Client: How does a binder grip a surface that mixes acidic side chains with exposed aromatic and aliphatic ones? My target is a CdiI immunity protein domain-containing protein from Burkholderiaceae, and my binder is a nanobody.

The target sequence: MHPNESALNSPSEKEAGLNSDNLPWIHSFETYVDFISYVLLSAPDDFPYEDFLRDDQQMNLDKAFDELRNGLVFVETRVKGAEILSRLKSLLDDSFLAYQEGNESTAAHLLQDFEAAVLRASR

The starting nanobody: QVKLEESGGGLVQAGGSLRLSCAASGRTESNPNTGWFRQTPGKERELVAAISWNGRSAHYADSVKGRFTISRDNAKSTVYLQMNSLKPEDTAVYYCAAYDPIEYRFYWGPGTQVTVSS

Predicted starting complex, target first:
């Protein structure tokens, strides 16, 4: 299901189940994993402008990492321990900081380590 | 739906070169950010190189910087990976991948084997 470019769901977003914070980037474990790879291809500054999104809905580094953090709910159901989840959060935070500091190679490695840990934890 | 297909893999001696191509077909009206990933047995995929939609920005894994060059020809809907000075540790299945923002899906090609003998 694609989000409409129109504001069909904007005035009654709670009733329609959509709002600007709930755009359908991530809605399952599978789309979470897809999104990690999308961030790898786009961070820190190459998030494409999408003409079907409003300007305040465009993806950027900060929003991407907010989505990754909030999307951990889809990973939590698959992990078997708080220690694993804590490590996942640390990898994500470290990757974000590295991107912000301009250490792109380090940031990408950490995000790839994060992805690998997510996939391993779900097995 | 977008379909990606890699070509150009094969067997090459260390120090040699290969050029991989990633052709996109299907819905190709946009030029997404596209990347090359590689995977060796027993390990997760790793990003090798990524190129922005307009071709102006590229990123590389440290292990390939200075040896590999990613480029794109948007008129042909094709992304390339020029691999020079190949090393045995570059041996892997190479996948191209891109995100389709309309489908909210990440698409992978089937992969092409690159084998670098010493």
């Amino acid at each position: 299901m694609h989000p409409n470019e129109s504001a069909l769901n904007s005035p009654s977003e709670k009733e329609a189940g959509l709002n600007s914070d709930n755009l359908p980037w991530i809605h399952s474990f599978e789309t979470y994993v897809d999104f990690i790879s999308y961030v790898l291809l786009s961070a820190p500054d190459d998030f494409p402008y999408e003409d079907f999104l409003r300007d305040d809905q465009q993806m950027n580094l900060d929003k991407a990492f907010d989505e990754l953090r909030n999307g951990l709910v889809f990973v939590e159901t698959r992990v078997k321990g708080a220690e694993i989840l804590s490590r996942l959060k640390s990898l994500l935070d470290d990757s974000f900081l590295a991107y912000q500091e301009g250490n792109e190679s380090t940031a990408a490695h950490l995000l790839q380590d994060f992805e690998a840990a997510v996939l391993r934890a779900s097995r | 739906q977008v379909k990606l297909e890699e070509s150009g893999g094969g067997l090459v001696q260390a120090g040699g070169s290969l050029r991989l191509s990633c052709a996109a077909s299907g819905r190709t009206e946009s030029n997404p950010n596209t990347g090359w990933f590689r995977q060796t047995p027993g390990k997760e995929r790793e990003l090798v190189a990524a190129i922005s939609w307009n071709g102006r920005s590229a990123h590389y894994a440290d292990s390939v910087k200075g040896r590999f060059t990613i480029s794109r020809d948007n008129a042909k809907s094709t992304v390339y990976l020029q691999m020079n000075s190949l090393k045995p540790e570059d041996t892997a299945v190479y996948y191209c991948a891109a995100y389709d923002p309309i489908e909210y899906r990440f698409y992978w090609g089937p992969g092409t084997q690159v084998t670098v003998s010493s």

Consultant: It must cover the greasy patches while leaving nearby charges water or a polar partner. Every structure and outcome here is computed, and none is measured. Numbering is sequential along each chain, rather than by antibody convention.

Client: With the nanobody's Ser57 to Lys in CDR2, does it hold on as well as before?

Consultant: No, it is predicted to hold less well. Serine hydrogen-bonds to the target's Asp46, whereas lysine forms salt bridges with Asp45, Asp46 and Glu104. These may not repay the cost of desolvating and ordering a long, charged side chain.

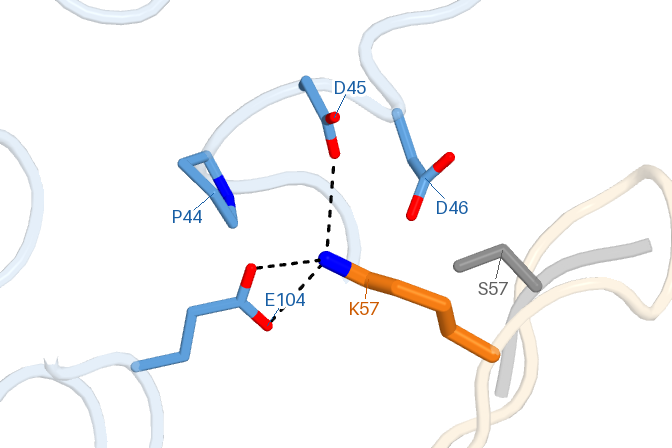
Ser57 to Lys near Asp45, Asp46 and Glu104, with old side chains gray, new ones orange and target residues blue. The close-ups each come from a single predicted structure, whose polar contacts are dashed; some don't hold up in repeat predictions, and the text doesn't count them.

Client: Is binding enhanced by Tyr104 to Trp with Phe106 to Pro, in CDR3?

Consultant: No, predicted binding is greatly diminished. Tryptophan keeps the target's Trp25 but trades Pro24 for Phe52. Proline loses contact with the target's Ser37, Tyr38 and Leu41 and, lacking an amide hydrogen, plausibly cannot keep the backbone bond to Asp34, which disappears. Neither edit is isolated.

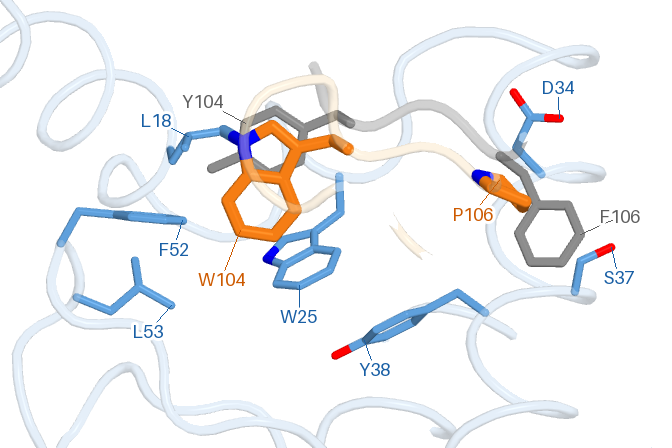
Tyr104 to Trp and Phe106 to Pro near the target's Trp25, Asp34 and Phe52.

Client: My colleague thinks Ser52 to Leu with Tyr104 to Leu binds more poorly than the incumbent. True?

Consultant: Yes, far more poorly in the prediction. Leu104 keeps the target's Trp25 but loses Pro24. In CDR2, Leu52 sets a greasy group against the target's Asp46, perhaps disrupting that residue's hydrogen bond with the binder's Ser57, which is lost.

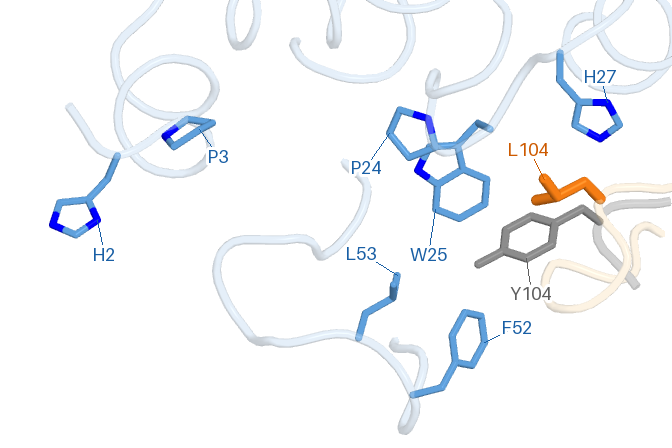
Tyr104 to Leu beside the target's Pro24 and Trp25.

Client: Better or worse after Ala97 to Gln with Ile102 to Tyr, in CDR3?

Consultant: Much worse, as modelled. Alanine only grazes the target's Leu41, while glutamine hydrogen-bonds to Asp34's backbone. However, Asp34 loses its bonds to the binder's Arg105 and Phe106, suggesting a displaced loop. Tyr102 keeps the target's Phe52 but loses His2.

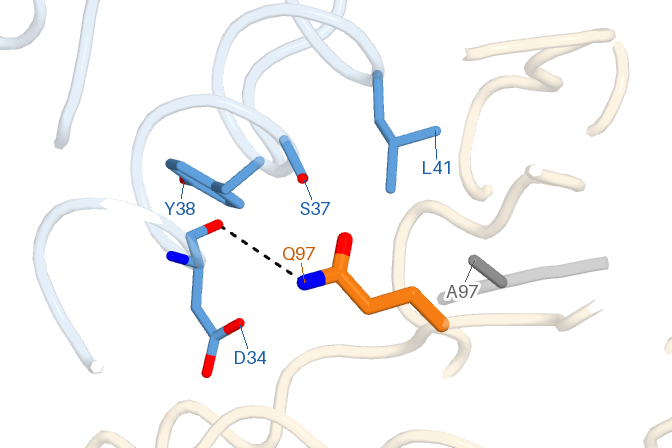
Ala97 to Gln near the target's Asp34 and Leu41.

Client: Does Arg105 to Leu, also in CDR3, hold on as well?

Consultant: No, its predicted hold is weaker. Arginine forms salt bridges with the target's Glu30 and Asp34; leucine finds no steady partner. The backbone bond from the binder's Phe106 also goes, so the charge probably helps anchor the loop.

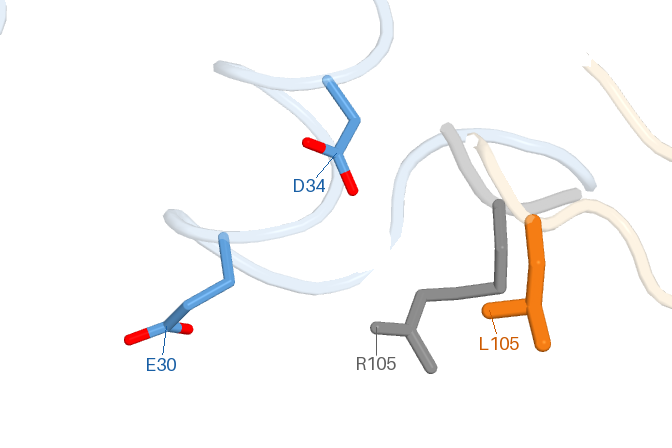
Arg105 to Leu beside the target's Glu30 and Asp34.

Client: Is binding enhanced by Gly35 to Arg in CDR1 with Tyr99 to His in CDR3?

Consultant: No, it is predicted to fall sharply, and the complex cannot be placed reliably. Originally, Gly35 skims the target's Leu41, and Tyr99 rests against Trp25 and Tyr38. Arginine may not fit, but the cause is uncertain.

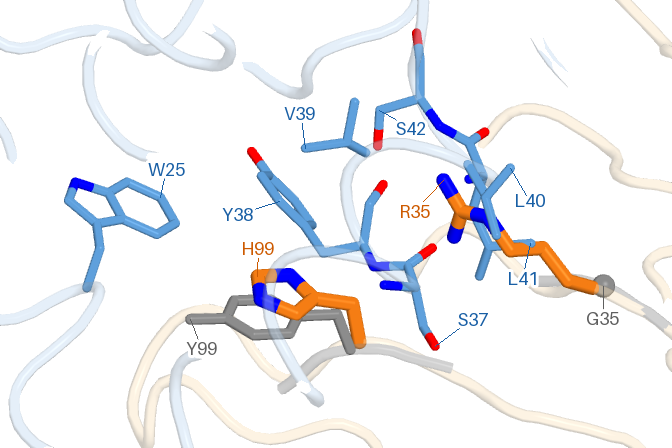
Gly35 to Arg and Tyr99 to His, overlaid on the earlier pose near the target's Trp25, Tyr38 and Leu41.

Client: Would my colleague be right that Ser57 to Tyr with Pro101 to His binds more poorly?

Consultant: Yes, the predicted loss is large. Tyr57 leans against the target's Asp46 without serine's hydrogen bond. In CDR3, His101 gains the target's Pro48 and a hydrogen bond to Glu50, but leaves Phe52. Either exchange could be costly.

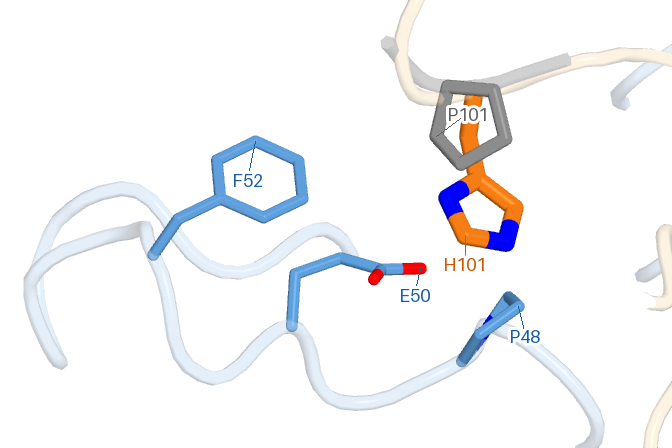
Pro101 to His near the target's Pro48, Glu50 and Phe52.

Client: Better or worse after Pro32 to Ser with Tyr104 to Arg?

Consultant: Better, by prediction, and this variant becomes the incumbent. Arginine retains tyrosine's contacts with the target's Pro24 and Trp25, and also reaches Leu23, hydrogen-bonding to its backbone. A long chain with a polar tip seems well suited there. Neither residue at 32, in CDR1, steadily touches the target, though an indirect contribution remains possible.

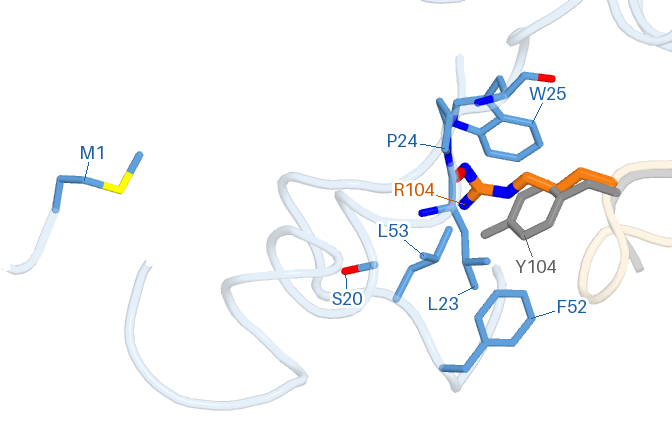
Tyr104 to Arg beside the target's Leu23, Pro24 and Trp25.

Client: Does Gly35 to Tyr with Ala50 to Phe hold on as well as the new incumbent?

Consultant: No, the modelled hold is far weaker, with no trustworthy arrangement of the complex. Both small residues face the target's Leu41, with Ala50 in CDR2 nestled against it. Two rings probably overfill that space.

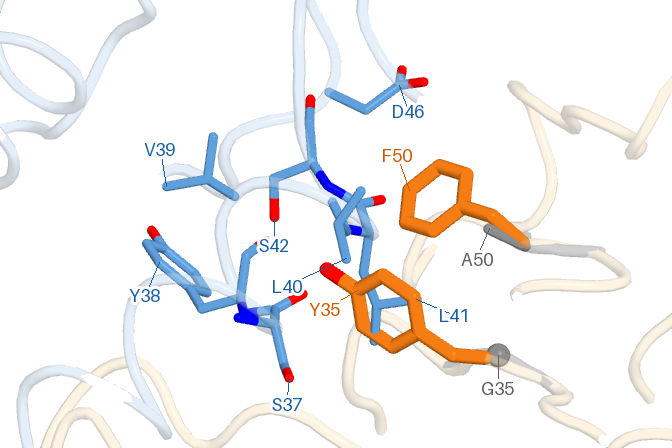
Gly35 to Tyr and Ala50 to Phe, overlaid on the earlier pose around the target's Leu41.

Client: Is binding enhanced by His59 to Val in CDR2 with Tyr99 to His?

Consultant: No, computed binding is much diminished. His99 still meets the target's Trp25 and Tyr38, and Val59 brushes Glu104 where histidine has no steady contact. The binder's Arg104 loses Pro24, but these contacts hardly explain such a drop.

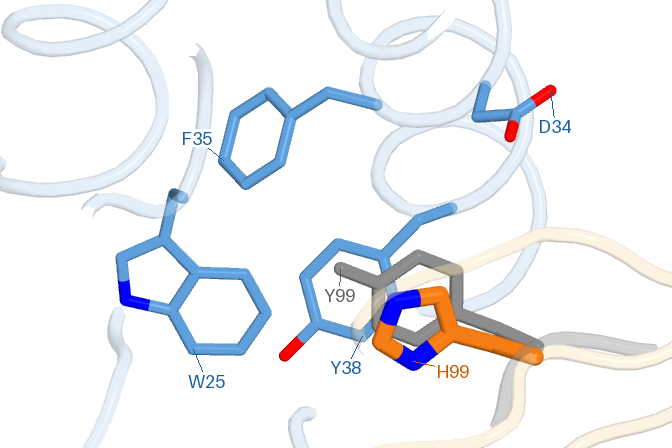
Tyr99 to His near the target's Trp25 and Tyr38.

Client: My colleague expects Ser52 to Gly to bind more poorly. Your opinion?

Consultant: The prediction agrees. Glycine gives up serine's contact with the target's Asp46 and may loosen CDR2. New hydrogen bonds from the binder's His59 to Asp46 and Glu104 apparently do not compensate.

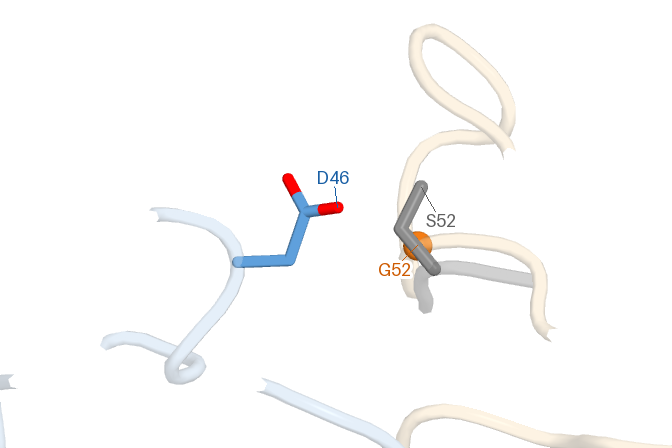
Ser52 to Gly beside the target's Asp46.

Client: Better or worse after Trp53 to Tyr, in CDR2?

Consultant: Neither; predicted binding is similar. Both rings lie against the target's Pro48, so the smaller seems sufficient. The binder's His59 again bonds to Asp46 and Glu104. The incumbent stays.

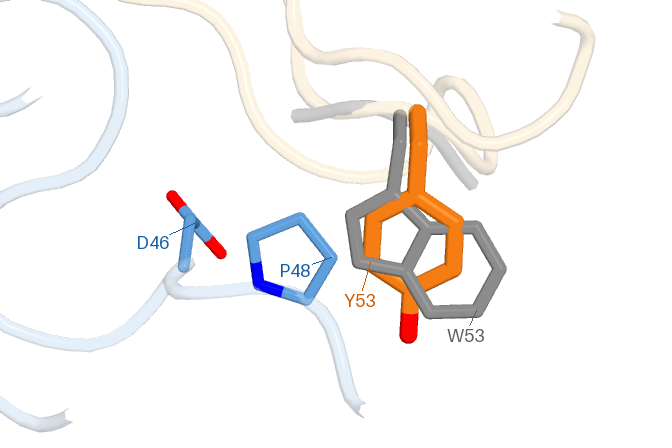
Trp53 to Tyr near the target's Asp46 and Pro48.

Client: Does Trp53 to Pro with Phe106 to Leu hold on as well?

Consultant: Yes, about as well in the model, without replacing the incumbent. Proline still touches the target's Pro48. Leucine loses Tyr38 and Leu41 but keeps the backbone bond to Asp34, suggesting that this bond matters more than the ring.

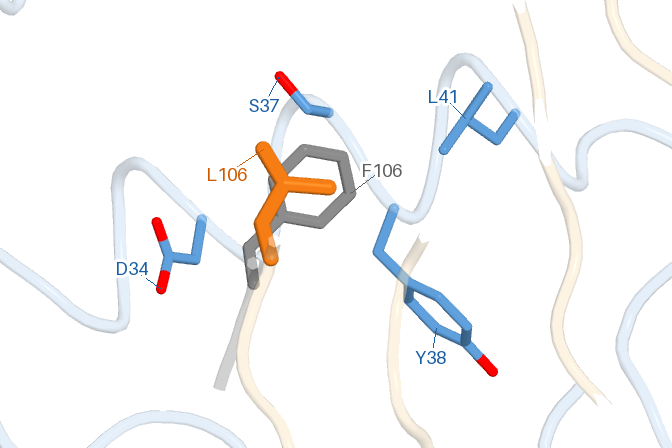
Phe106 to Leu near the target's Asp34, Tyr38 and Leu41.

Client: Is binding enhanced by Trp53 to Pro with Ile102 to Gly?

Consultant: No, it is predicted to diminish. Proline now slips off the target's Pro48. The binder's positions 101 and 102 both lose the target's Phe52, and Arg105 loses its bridge to Asp34. Since the previous variant tolerates Pro53, glycine is the likelier cause, removing a hydrophobic contact and adding flexibility.

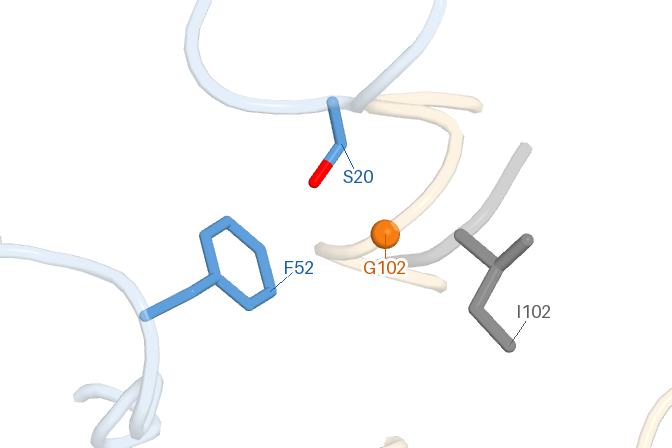
Ile102 to Gly near the target's Ser20 and Phe52.

Client: Is my colleague right that Tyr99 to Trp with Pro101 to Ser binds more poorly?

Consultant: No, predicted binding is comparable, so the incumbent remains. Tryptophan keeps the target's Trp25 and Tyr38 and adds Asp34. Serine leaves Phe52 but hydrogen-bonds to Glu50. Gains and losses may cancel.

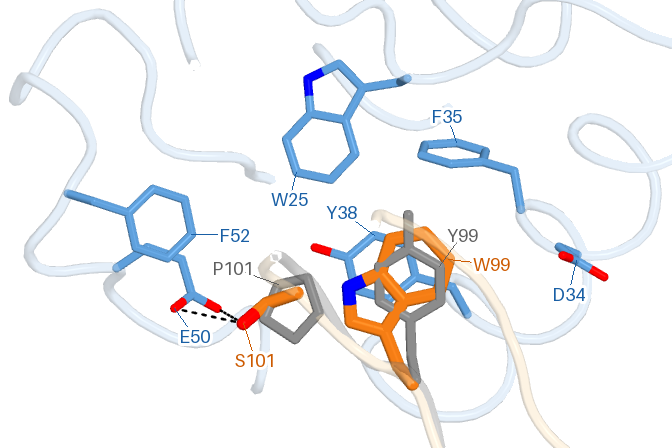
Tyr99 to Trp and Pro101 to Ser near the target's Trp25, Tyr38 and Glu50.

Client: Better or worse after Phe106 to Ala?

Consultant: Better, as computed, and it is carried forward. Alanine gives up the target's Ser37, Tyr38 and Leu41 but preserves the backbone bond to Asp34. The binder's Tyr99 gains contact with Asp34, and framework Phe37 with Leu40. Removing bulk may let these neighbors settle closer.

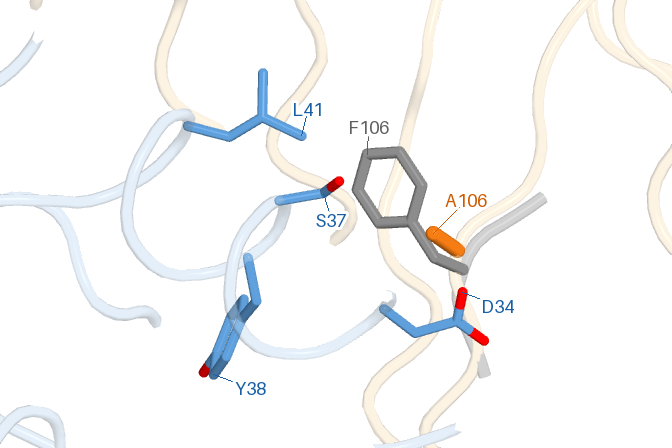
Phe106 to Ala near the target's Asp34, Ser37, Tyr38 and Leu41.

Client: Which design comes out best overall?

Consultant: The one carrying Pro32 to Ser, Tyr104 to Arg and Phe106 to Ala. It is predicted to bind far better than the start, with a confidently modelled interface.

Its sequence: QVKLEESGGGLVQAGGSLRLSCAASGRTESNSNTGWFRQTPGKERELVAAISWNGRSAHYADSVKGRFTISRDNAKSTVYLQMNSLKPEDTAVYYCAAYDPIERRAYWGPGTQVTVSS

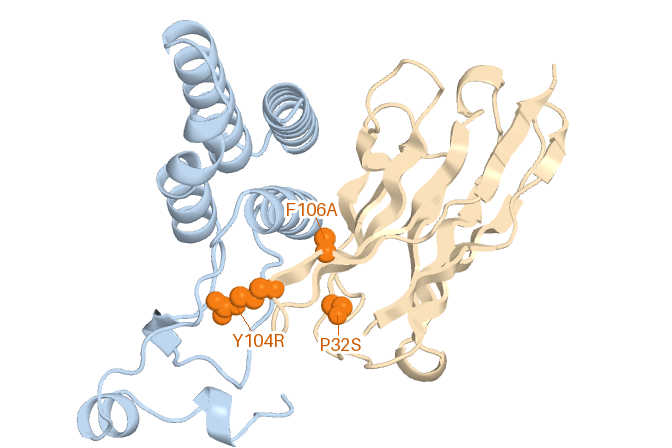
The final complex, target pale blue and binder pale orange, with changed side chains as orange spheres.

Client: So what does this target want?

Consultant: The predictions favor meeting the target's Asp34 with the binder's Arg105 and the backbone of a small residue at 106. They favor a large aromatic at binder position 99 against the target's Trp25 and Tyr38, Arg104 reaching Leu23, and Ile102 covering Phe52. The target's Asp46 suits serines at binder positions 52 and 57, while Pro48 accepts several rings at 53.

They disfavor removing Arg105's charge, lysine at 57 and glycine at 52. With less certainty, because the edits come paired, they also disfavor Pro106, His99, Gly102, and bulk at binder positions 35 and 50, facing the target's Leu41.